Designing a minibinder against phosphoglycerate mutase

How can one small protein satisfy a surface that mixes oily side chains with charged ones? This site on phosphoglycerate mutase from Acetobacteraceae sets prolines, leucine and isoleucines among arginines and acidic residues. Covering nonpolar groups is generally favorable, but burying a charge without a partner is costly.

Target sequence: MTEEYAQRNPIKPGGTKILALASGVPDETRRGIIPARDSVASQDSSILAWLRETRLRYPVIAAPDVDLTDVESDAERPLVRETALRDRDHGQWHGRPLRDLSPEDISRWIMDPDHAAPDGESNRMMLDRAGRWLEALPAGTGDLIVIARPTIIRMMLIHALGGGVDMRHHLDVPPSTRSAMSRHTGWRVSLVGAPLSSRDAMPETSGRLAESR

Starting binder, 67 residues long: VDLEKLLEKPFDPESIEKLLSELSEKQYKKFEKKFNKNSKKVGFEKMSNEDKFIFTIQLIQKVLEEE

The two are predicted to dock like this:
């Protein structure tokens, strides 16, 4: 690469790093109710604490269904809402109690990757939606913090790993965790579901003093 | 049921523990029976922890509503 080309085009390679922070589920889910279409997950105190303590100044891309009122009030951190990162669309099942569904319907909803509520989204469709968003990120996007619900983050990770929808059975992304993926020539995953808790502030004293080399 | 498998790295353990604590002794035995009957049919062991959470809370809620 010539010196003249490098100066005229000082654009970094199309590297993008995403730190994905998993919010919790809405209270409706904890009560066994499929969330309403406009339901949002309450603010996650671990996410807020982590954002206050980090030196990272990445812009935040947030799902529309997480409450980030205290993050949005911080003028020093750009935040954009992205509908493509919303949780699974449950169609006509929104607002219904899960207990009203038969065990067979619950089983298919969980285990059949192509099952969808009427007018809703299957797990395969959700994986495709996450993958299209990741692949559509422009070159030069830079590094991002993504804040979204666990299922969509899991789908992003599956896509980054080059997996199919059945990989959803092999990855766990708990609430209040971070995951990391990066794109250079393709996507790579470097972290899945690491706790955000500041109680990990002493990693060398975590009780693992193994003599690894 | 093997609740130890249910609680192994659970998705939201506080929510499950709270719901289980709301069951009477009779309801808990009914939940356990329903869980053991249905979990093998649905492939519970193959689910992600988030899906295990969903399956479990709907079953607890169903038992709570039956009295």
């Amino acid at each position: 690469m010539t010196e003249e080309y490098a100066q005229r085009n000082p654009i970094k390679p199309g590297g993008t790093k995403i730190l994905a922070l998993a919010s919790g589920v809405p209270d409706e889910t904890r009560r066994g109710i499929i969330p309403a279409r406009d339901s949002v997950a309450s603010q996650d105190s671990s996410i807020l604490a982590w954002l206050r303590e980090t030196r990272l100044r990445y812009p935040v891309i947030a799902a529309p269904d997480v409450d980030l009122t205290d993050v949005e009030s911080d003028a020093e951190r750009p935040l954009v809402r992205e509908t493509a990162l919303r949780d699974r669309d449950h169609g006509q099942w929104h607002g219904r109690p899960l207990r009203d569904l038969s065990p067979e319907d619950i089983s298919r909803w969980i285990m059949d990757p192509d099952h969808a509520a009427p007018d809703g989204e299957s797990n395969r469709m959700m994986l495709d939606r996450a993958g299209r968003w990741l692949e559509a990120l422009p070159a030069g996007t830079g590094d991002l913090i993504v804040i979204a619900r666990p299922t969509i983050i899991r789908m992003m990770l599956i896509h980054a790993l080059g997996g199919g929808v059945d990989m959803r059975h092999h990855l766990d992304v708990p609430p209040s965790t971070r995951s990391a993926m990066s794109r250079h020539t393709g996507w790579r995953v470097s972290l899945v579901g690491a706790p955000l808790s500041s109680r990990d502030a002493m990693p060398e004293t975590s009780g693992r003093l193994a003599e690894s080399r | 049921v093997d609740l130890e498998k249910l609680l192994e790295k659970p998705f939201d353990p506080e929510s499950i523990e709270k719901l289980l604590s709301e069951l009477s002794e009779k309801q808990y035995k009914k939940f356990e029976k329903k869980f053991n009957k249905n979990s093998k049919k649905v492939g519970f062991e193959k689910m992600s922890n988030e899906d295990k959470f969903i399956f479990t809370i709907q079953l607890i809620q169903k038992v709570l509503e039956e009295e």

All structures and outcomes here are computational predictions, assessed at the interface rather than measured. Each design makes substitutions in the parent, the best binder so far.

1. What does p.Ser48Glu do in a binder loop? Computed binding goes down. Serine's hydrogen bond to target Arg154 becomes a salt bridge, but binder Glu50 loses its own bridge to that arginine, and binder Asn49 loses packing and a hydrogen bond with target Asp172. The new charge may compete with existing partners.

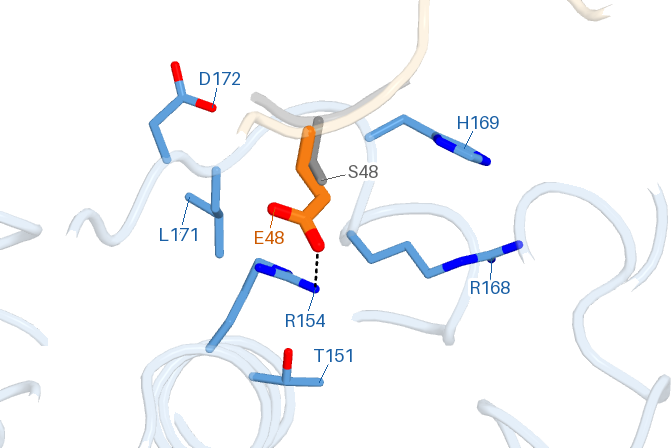
The p.Ser48Glu site, with the old side chain gray, the new one orange, and target residues including Arg154 and Asp172 blue. Dashes in these pictures mark polar contacts in a single prediction; the description keeps to bonds found in a majority of the models.

2. How does the loop substitution p.Lys46Gly fare with p.Phe55Arg in helix 4? The design ranks far worse. In the parent, Lys46 grazes target Met111 and His169, and Phe55 grazes target Ile106 and Ile110. The variant cannot be placed reliably. Charge beside those isoleucines may be unfavorable, but neither substitution is isolated.

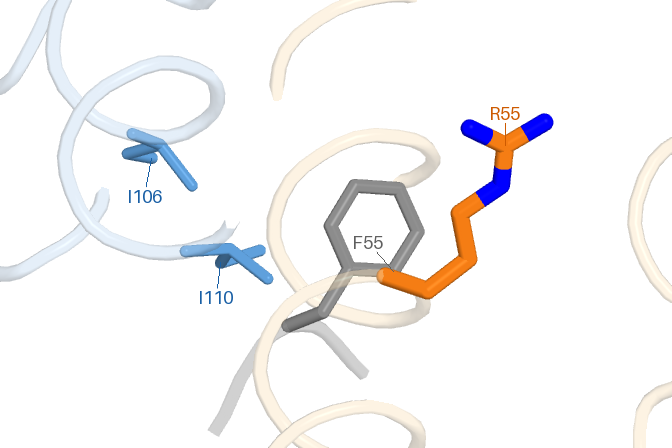
The p.Phe55Arg site with target Ile106 and Ile110.

3. What follows from p.Ile57Glu in helix 4? A large predicted loss. Isoleucine rests against target Thr29, whereas the glutamate variant has no dependable binding arrangement. A carboxylate probably pays too much to shed its water here.

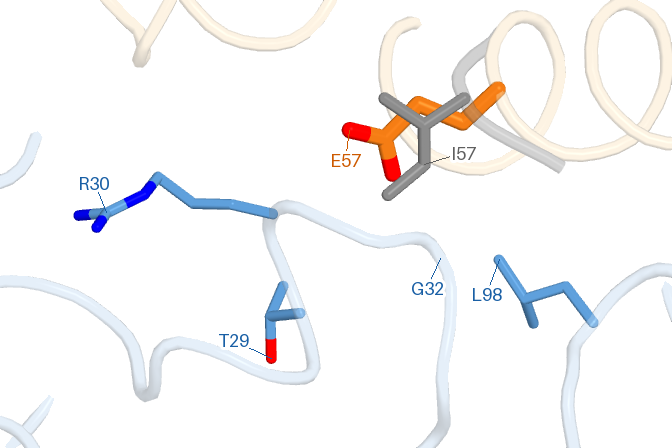
The p.Ile57Glu substitution near target Thr29, Arg30, Gly32 and Leu98.

4. Suppose p.Asp12Gly in a loop accompanies p.Ser15Ala in helix 2: what happens? The design is predicted to bind more weakly. Target Arg30 loses a salt bridge from Asp12 and a hydrogen bond from Ser15. Glycine makes no lasting contact and alanine only brushes the arginine, which suggests that at least one of these polar partners matters.

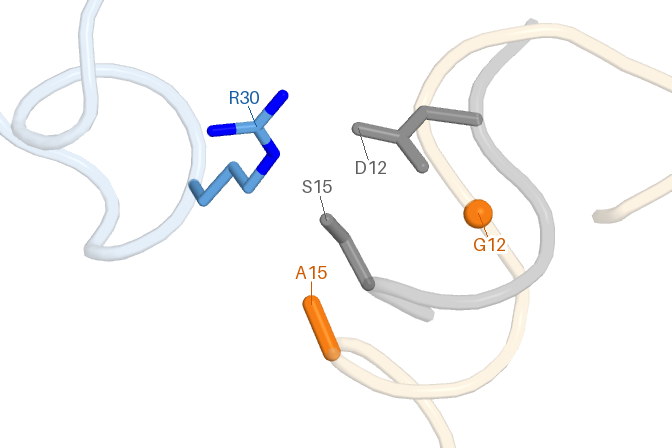
Both p.Asp12Gly and p.Ser15Ala, shown with target Arg30.

5. Which way does p.Asn49Tyr, in helix 4, move the prediction? Computed binding goes down. Tyrosine keeps the packing and backbone hydrogen bond with target Asp172, but asparagine's side-chain hydrogen bond disappears. The small amide seems better placed to meet that carboxylate.

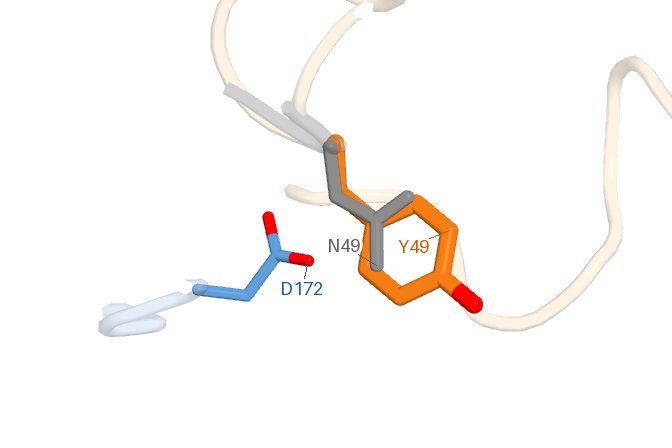
The p.Asn49Tyr substitution beside target Asp172.

6. What about p.Phe55Asp alone? The predicted effect is strongly negative. The ring's light contact with target Ile106 and Ile110 gives way to a complex too uncertain to interpret. With the arginine design, this suggests that charge of either sign suits this nonpolar spot poorly, although the ring may also support the binder's fold.

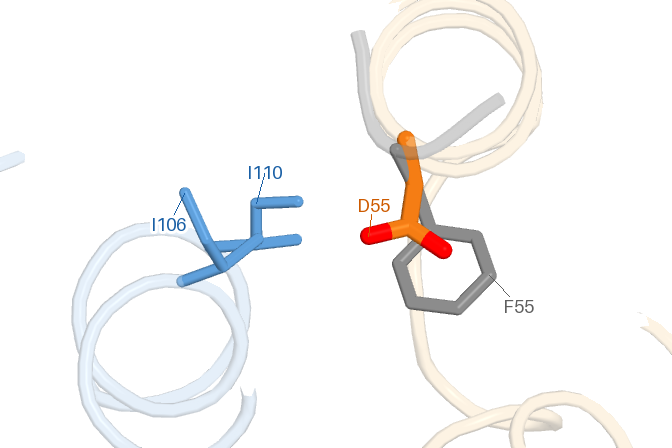
The p.Phe55Asp variant laid onto the parent's pose, with target Ile106 and Ile110.

7. How do p.Phe11His in a loop and p.Asp51Pro in helix 4 do together? They rank far worse. The parent's Phe11 nestles against target Val25, Pro150, Pro174 and Pro175, and its Asp51 against target Ile110. No trustworthy placement emerges afterward. Histidine is more polar and proline can distort a helix, so either could be responsible.

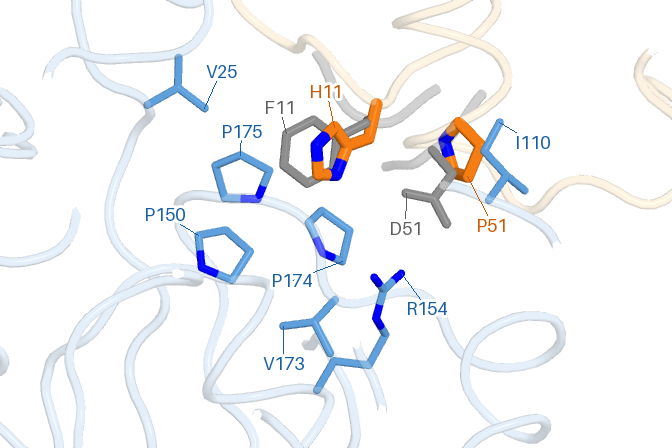
The p.Phe11His and p.Asp51Pro sites, with target residues including Val25, Ile110 and Pro175.

8. What comes of pairing p.Glu50Ile with p.Phe53Ile in helix 4? Computed binding falls steeply. Glu50 hydrogen-bonds to target Thr151 and forms a salt bridge with target Arg154, while Phe53 skims target Thr29. The variant's contacts are uncertain. An isoleucine side chain cannot replace glutamate's polar bonds, though losing the ring may also contribute.

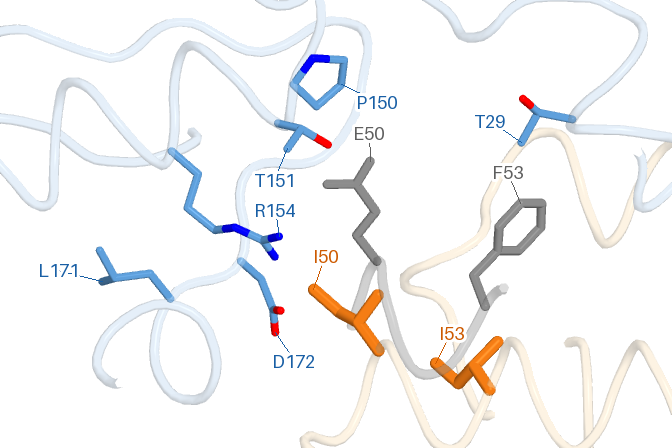
The p.Glu50Ile and p.Phe53Ile sites, with target residues including Thr29, Thr151 and Arg154.

9. Does reversing a charge in helix 4 with p.Lys62Asp matter? Computed binding is about unchanged, and the parent stays. Lysine lies against target Arg99, while the shorter aspartate hardly reaches it. Opposite charges nearby do not guarantee a salt bridge.

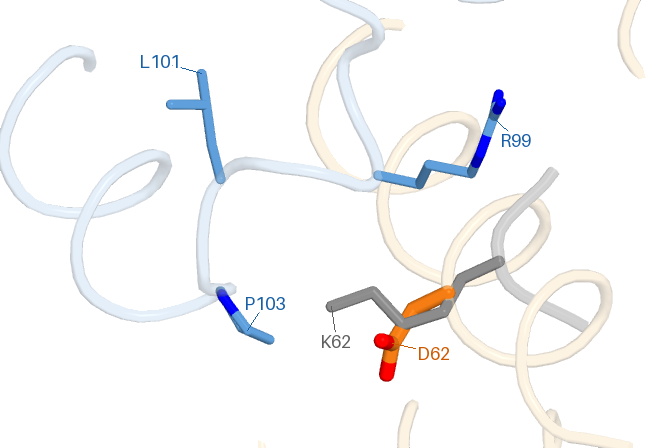
The p.Lys62Asp substitution with target Arg99, Leu101 and Pro103.

10. What does p.Pro10Ala do in a binder loop? Computed binding goes up, and this design becomes the parent. Neither residue touches the target steadily, so local contacts do not explain the gain. Elsewhere, binder Glu65 gains a salt bridge with target Arg99, and binder Gln61 shifts its packing from target Arg31 to Arg99. A freer loop might let the binder settle differently.

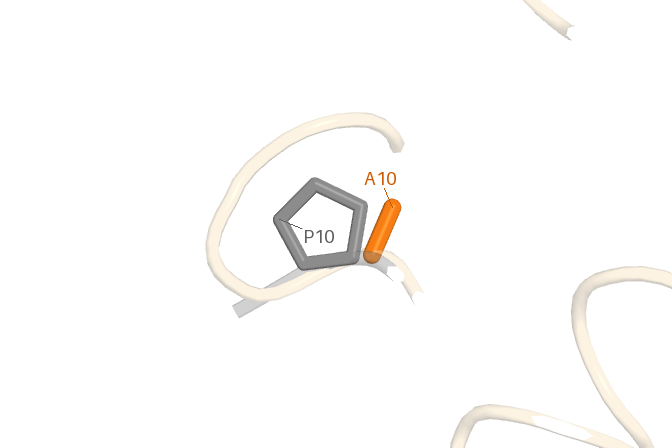
The p.Pro10Ala site, with no target residue close enough to draw.

11. How does helix 4 respond to p.Ile54Glu with p.Phe55Leu? There is a large predicted loss. The parent's Ile54 meets target Leu98 and its Phe55 lightly touches target Ile110, but the variant has no reliable position on the target. Charge against leucine is a plausible cause, although the two effects cannot be separated.

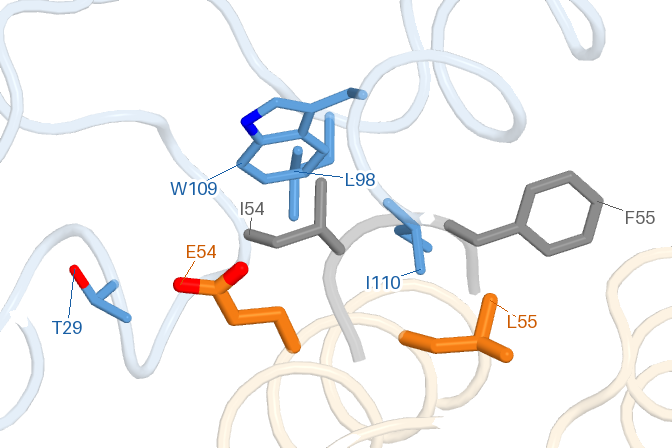
Both p.Ile54Glu and p.Phe55Leu, with target Thr29, Leu98, Trp109 and Ile110.

12. What if p.Phe11Val comes with p.Leu19Tyr in helix 2? The design ranks worse. Of the ring's nonpolar partners on the target, valine keeps only Pro175. Tyr19 hydrogen-bonds to the backbone of target Arg30, which leucine only brushes, but this apparently does not make up for the lost packing.

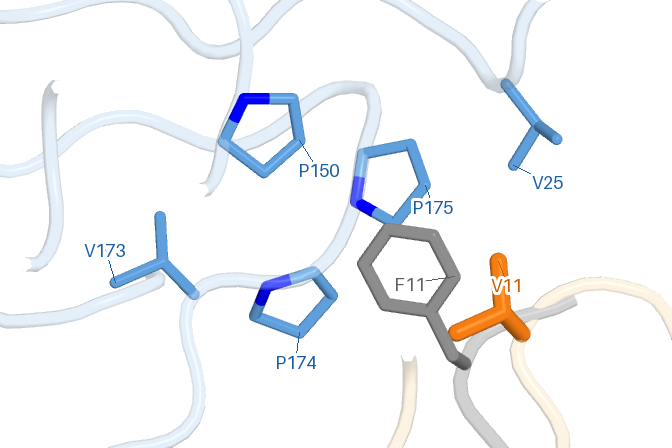
The p.Phe11Val substitution with target Val25, Pro150, Val173, Pro174 and Pro175.

13. Where does p.Phe11Met leave the binder? It is predicted to bind much more weakly. Methionine retains contact with target Val25 and Pro175 but loses Pro150 and Pro174. Aromatic faces often stack well on proline, and a flexible chain may be a poor replacement.

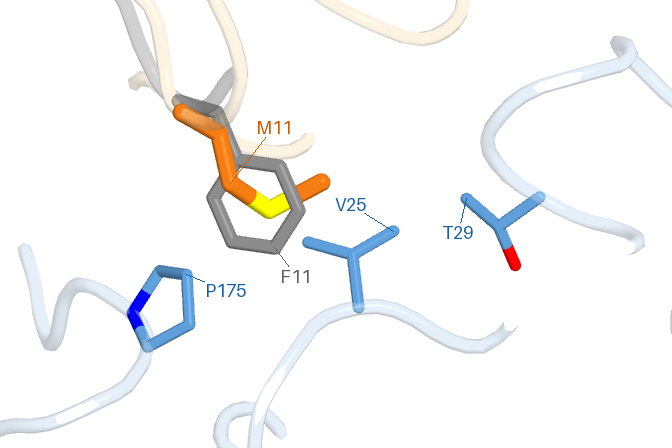
The p.Phe11Met site, with the old binder laid onto the new pose, beside target Val25, Thr29 and Pro175.

14. What results from p.Val42Tyr in helix 3 plus p.Ile57Met in helix 4? A predicted gain, and both pass into the parent. Valine meets only target Ser107, while tyrosine also covers Pro103 and Glu104. Methionine keeps isoleucine's glancing contacts and extends them to target Arg30 and Arg31. The ring's wider coverage is a plausible explanation, but neither substitution is tested alone.

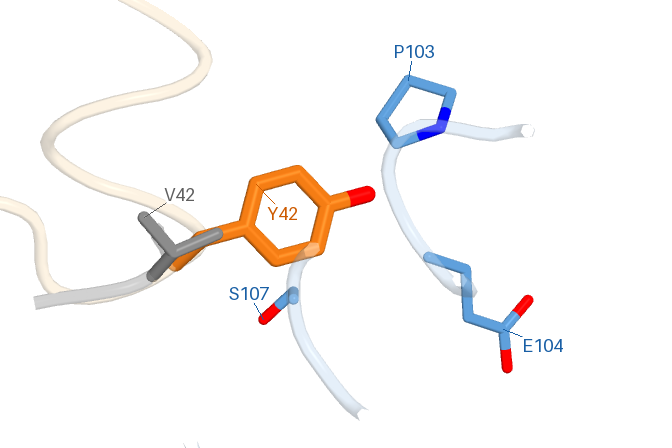
The p.Val42Tyr substitution with target Pro103, Glu104 and Ser107.

15. What happens when p.Glu65Gln removes a charge from helix 4? The design ranks about the same and is not kept. Both side chains lean on target Arg99, and glutamine removes a like-charge pairing with target Asp100. That repulsion may cost little, or be offset by attraction to the arginine.

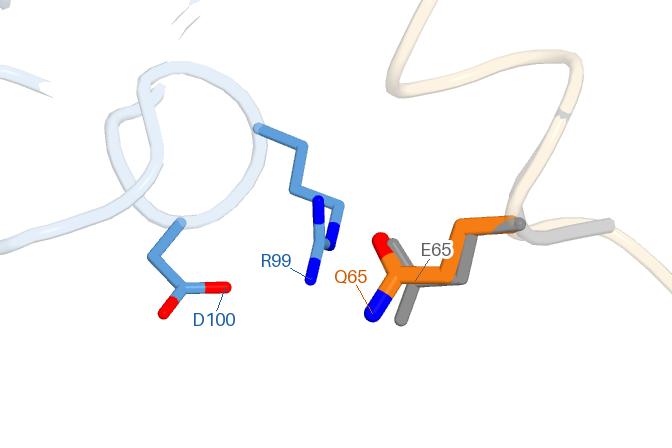
The p.Glu65Gln site, with the old binder laid onto the new pose, near target Arg99 and Asp100.

16. How does p.Phe11Leu compare with the parent? Computed binding goes down sharply. Leucine holds on to target Pro175 but gives up Val25, Pro150 and Pro174. As with valine and methionine, being nonpolar seems insufficient without the broad, flat ring.

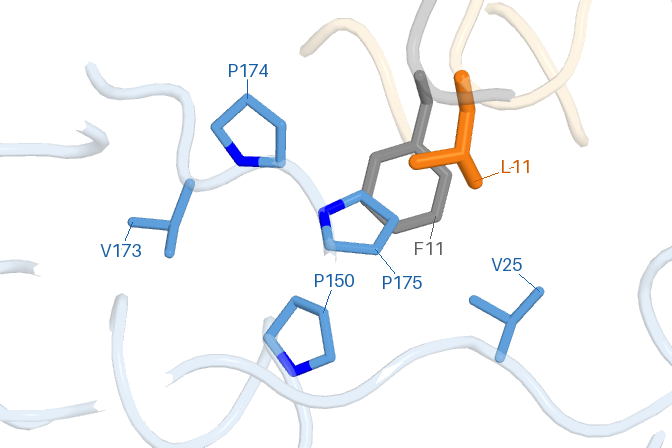
The p.Phe11Leu substitution with target Val25, Pro150, Val173, Pro174 and Pro175.

17. What is the effect of p.Ser48Gly in a loop with p.Gln58Met in helix 4? The design is predicted to bind more tightly, and both are kept. Glycine gives up serine's hydrogen bond to target Arg154 and only skims Arg168, His169 and Asp172. Methionine loses glutamine's hydrogen bond to the backbone of target Leu101, keeps its packing against Leu98 and Ile106, and adds Pro103. Binder Lys62 now bonds to that backbone. Methionine may suit this oily patch better, though the freer loop could also contribute.

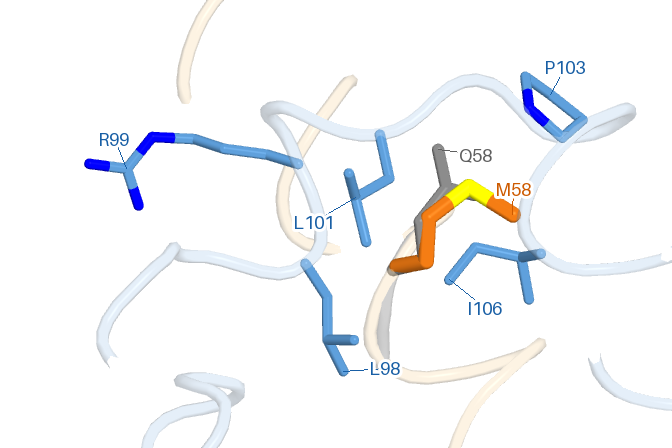
The p.Gln58Met substitution with target Leu98, Arg99, Leu101, Pro103 and Ile106.

The best design carries p.Pro10Ala, p.Val42Tyr, p.Ser48Gly, p.Ile57Met and p.Gln58Met. It ranks far better than the start, and its interface is predicted with confidence.

Final sequence: VDLEKLLEKAFDPESIEKLLSELSEKQYKKFEKKFNKNSKKYGFEKMGNEDKFIFTMMLIQKVLEEE

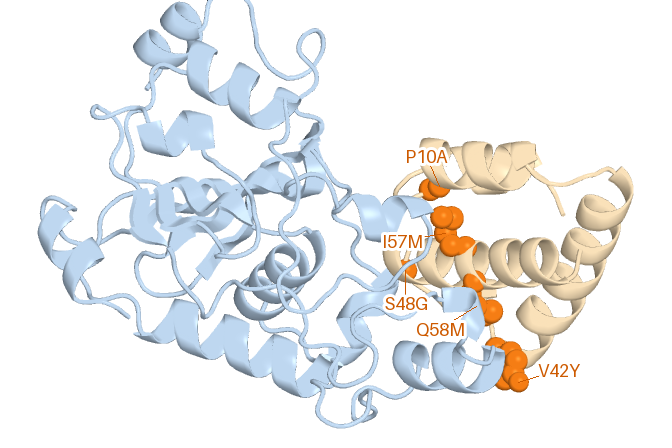
The final complex, with the target pale blue, the binder pale orange, and side chains that differ from the start as orange spheres.

What, then, does this target want? The predictions favor phenylalanine at binder position 11, spanning target Val25, Pro150, Pro174 and Pro175. They also favor a nonpolar face on helix 4, where Ile54, Phe55 and Met58 cover the target's patch around Leu98, Ile106 and Ile110. In the binder, Ala10 helps alone, while Tyr42 with Met57, and Gly48 with Met58, are supported only as pairs.

Around this packing, the favored designs keep specific polar partners: binder Asp12 and Ser15 for target Arg30, binder Asn49 for target Asp172, and binder Glu50 for target Thr151 and Arg154. Binder positions 62 and 65 tolerate the charge changes tried. The predictions argue against aliphatic replacements at binder position 11, glutamate at 48 or 57, and charge at 55 and possibly 54.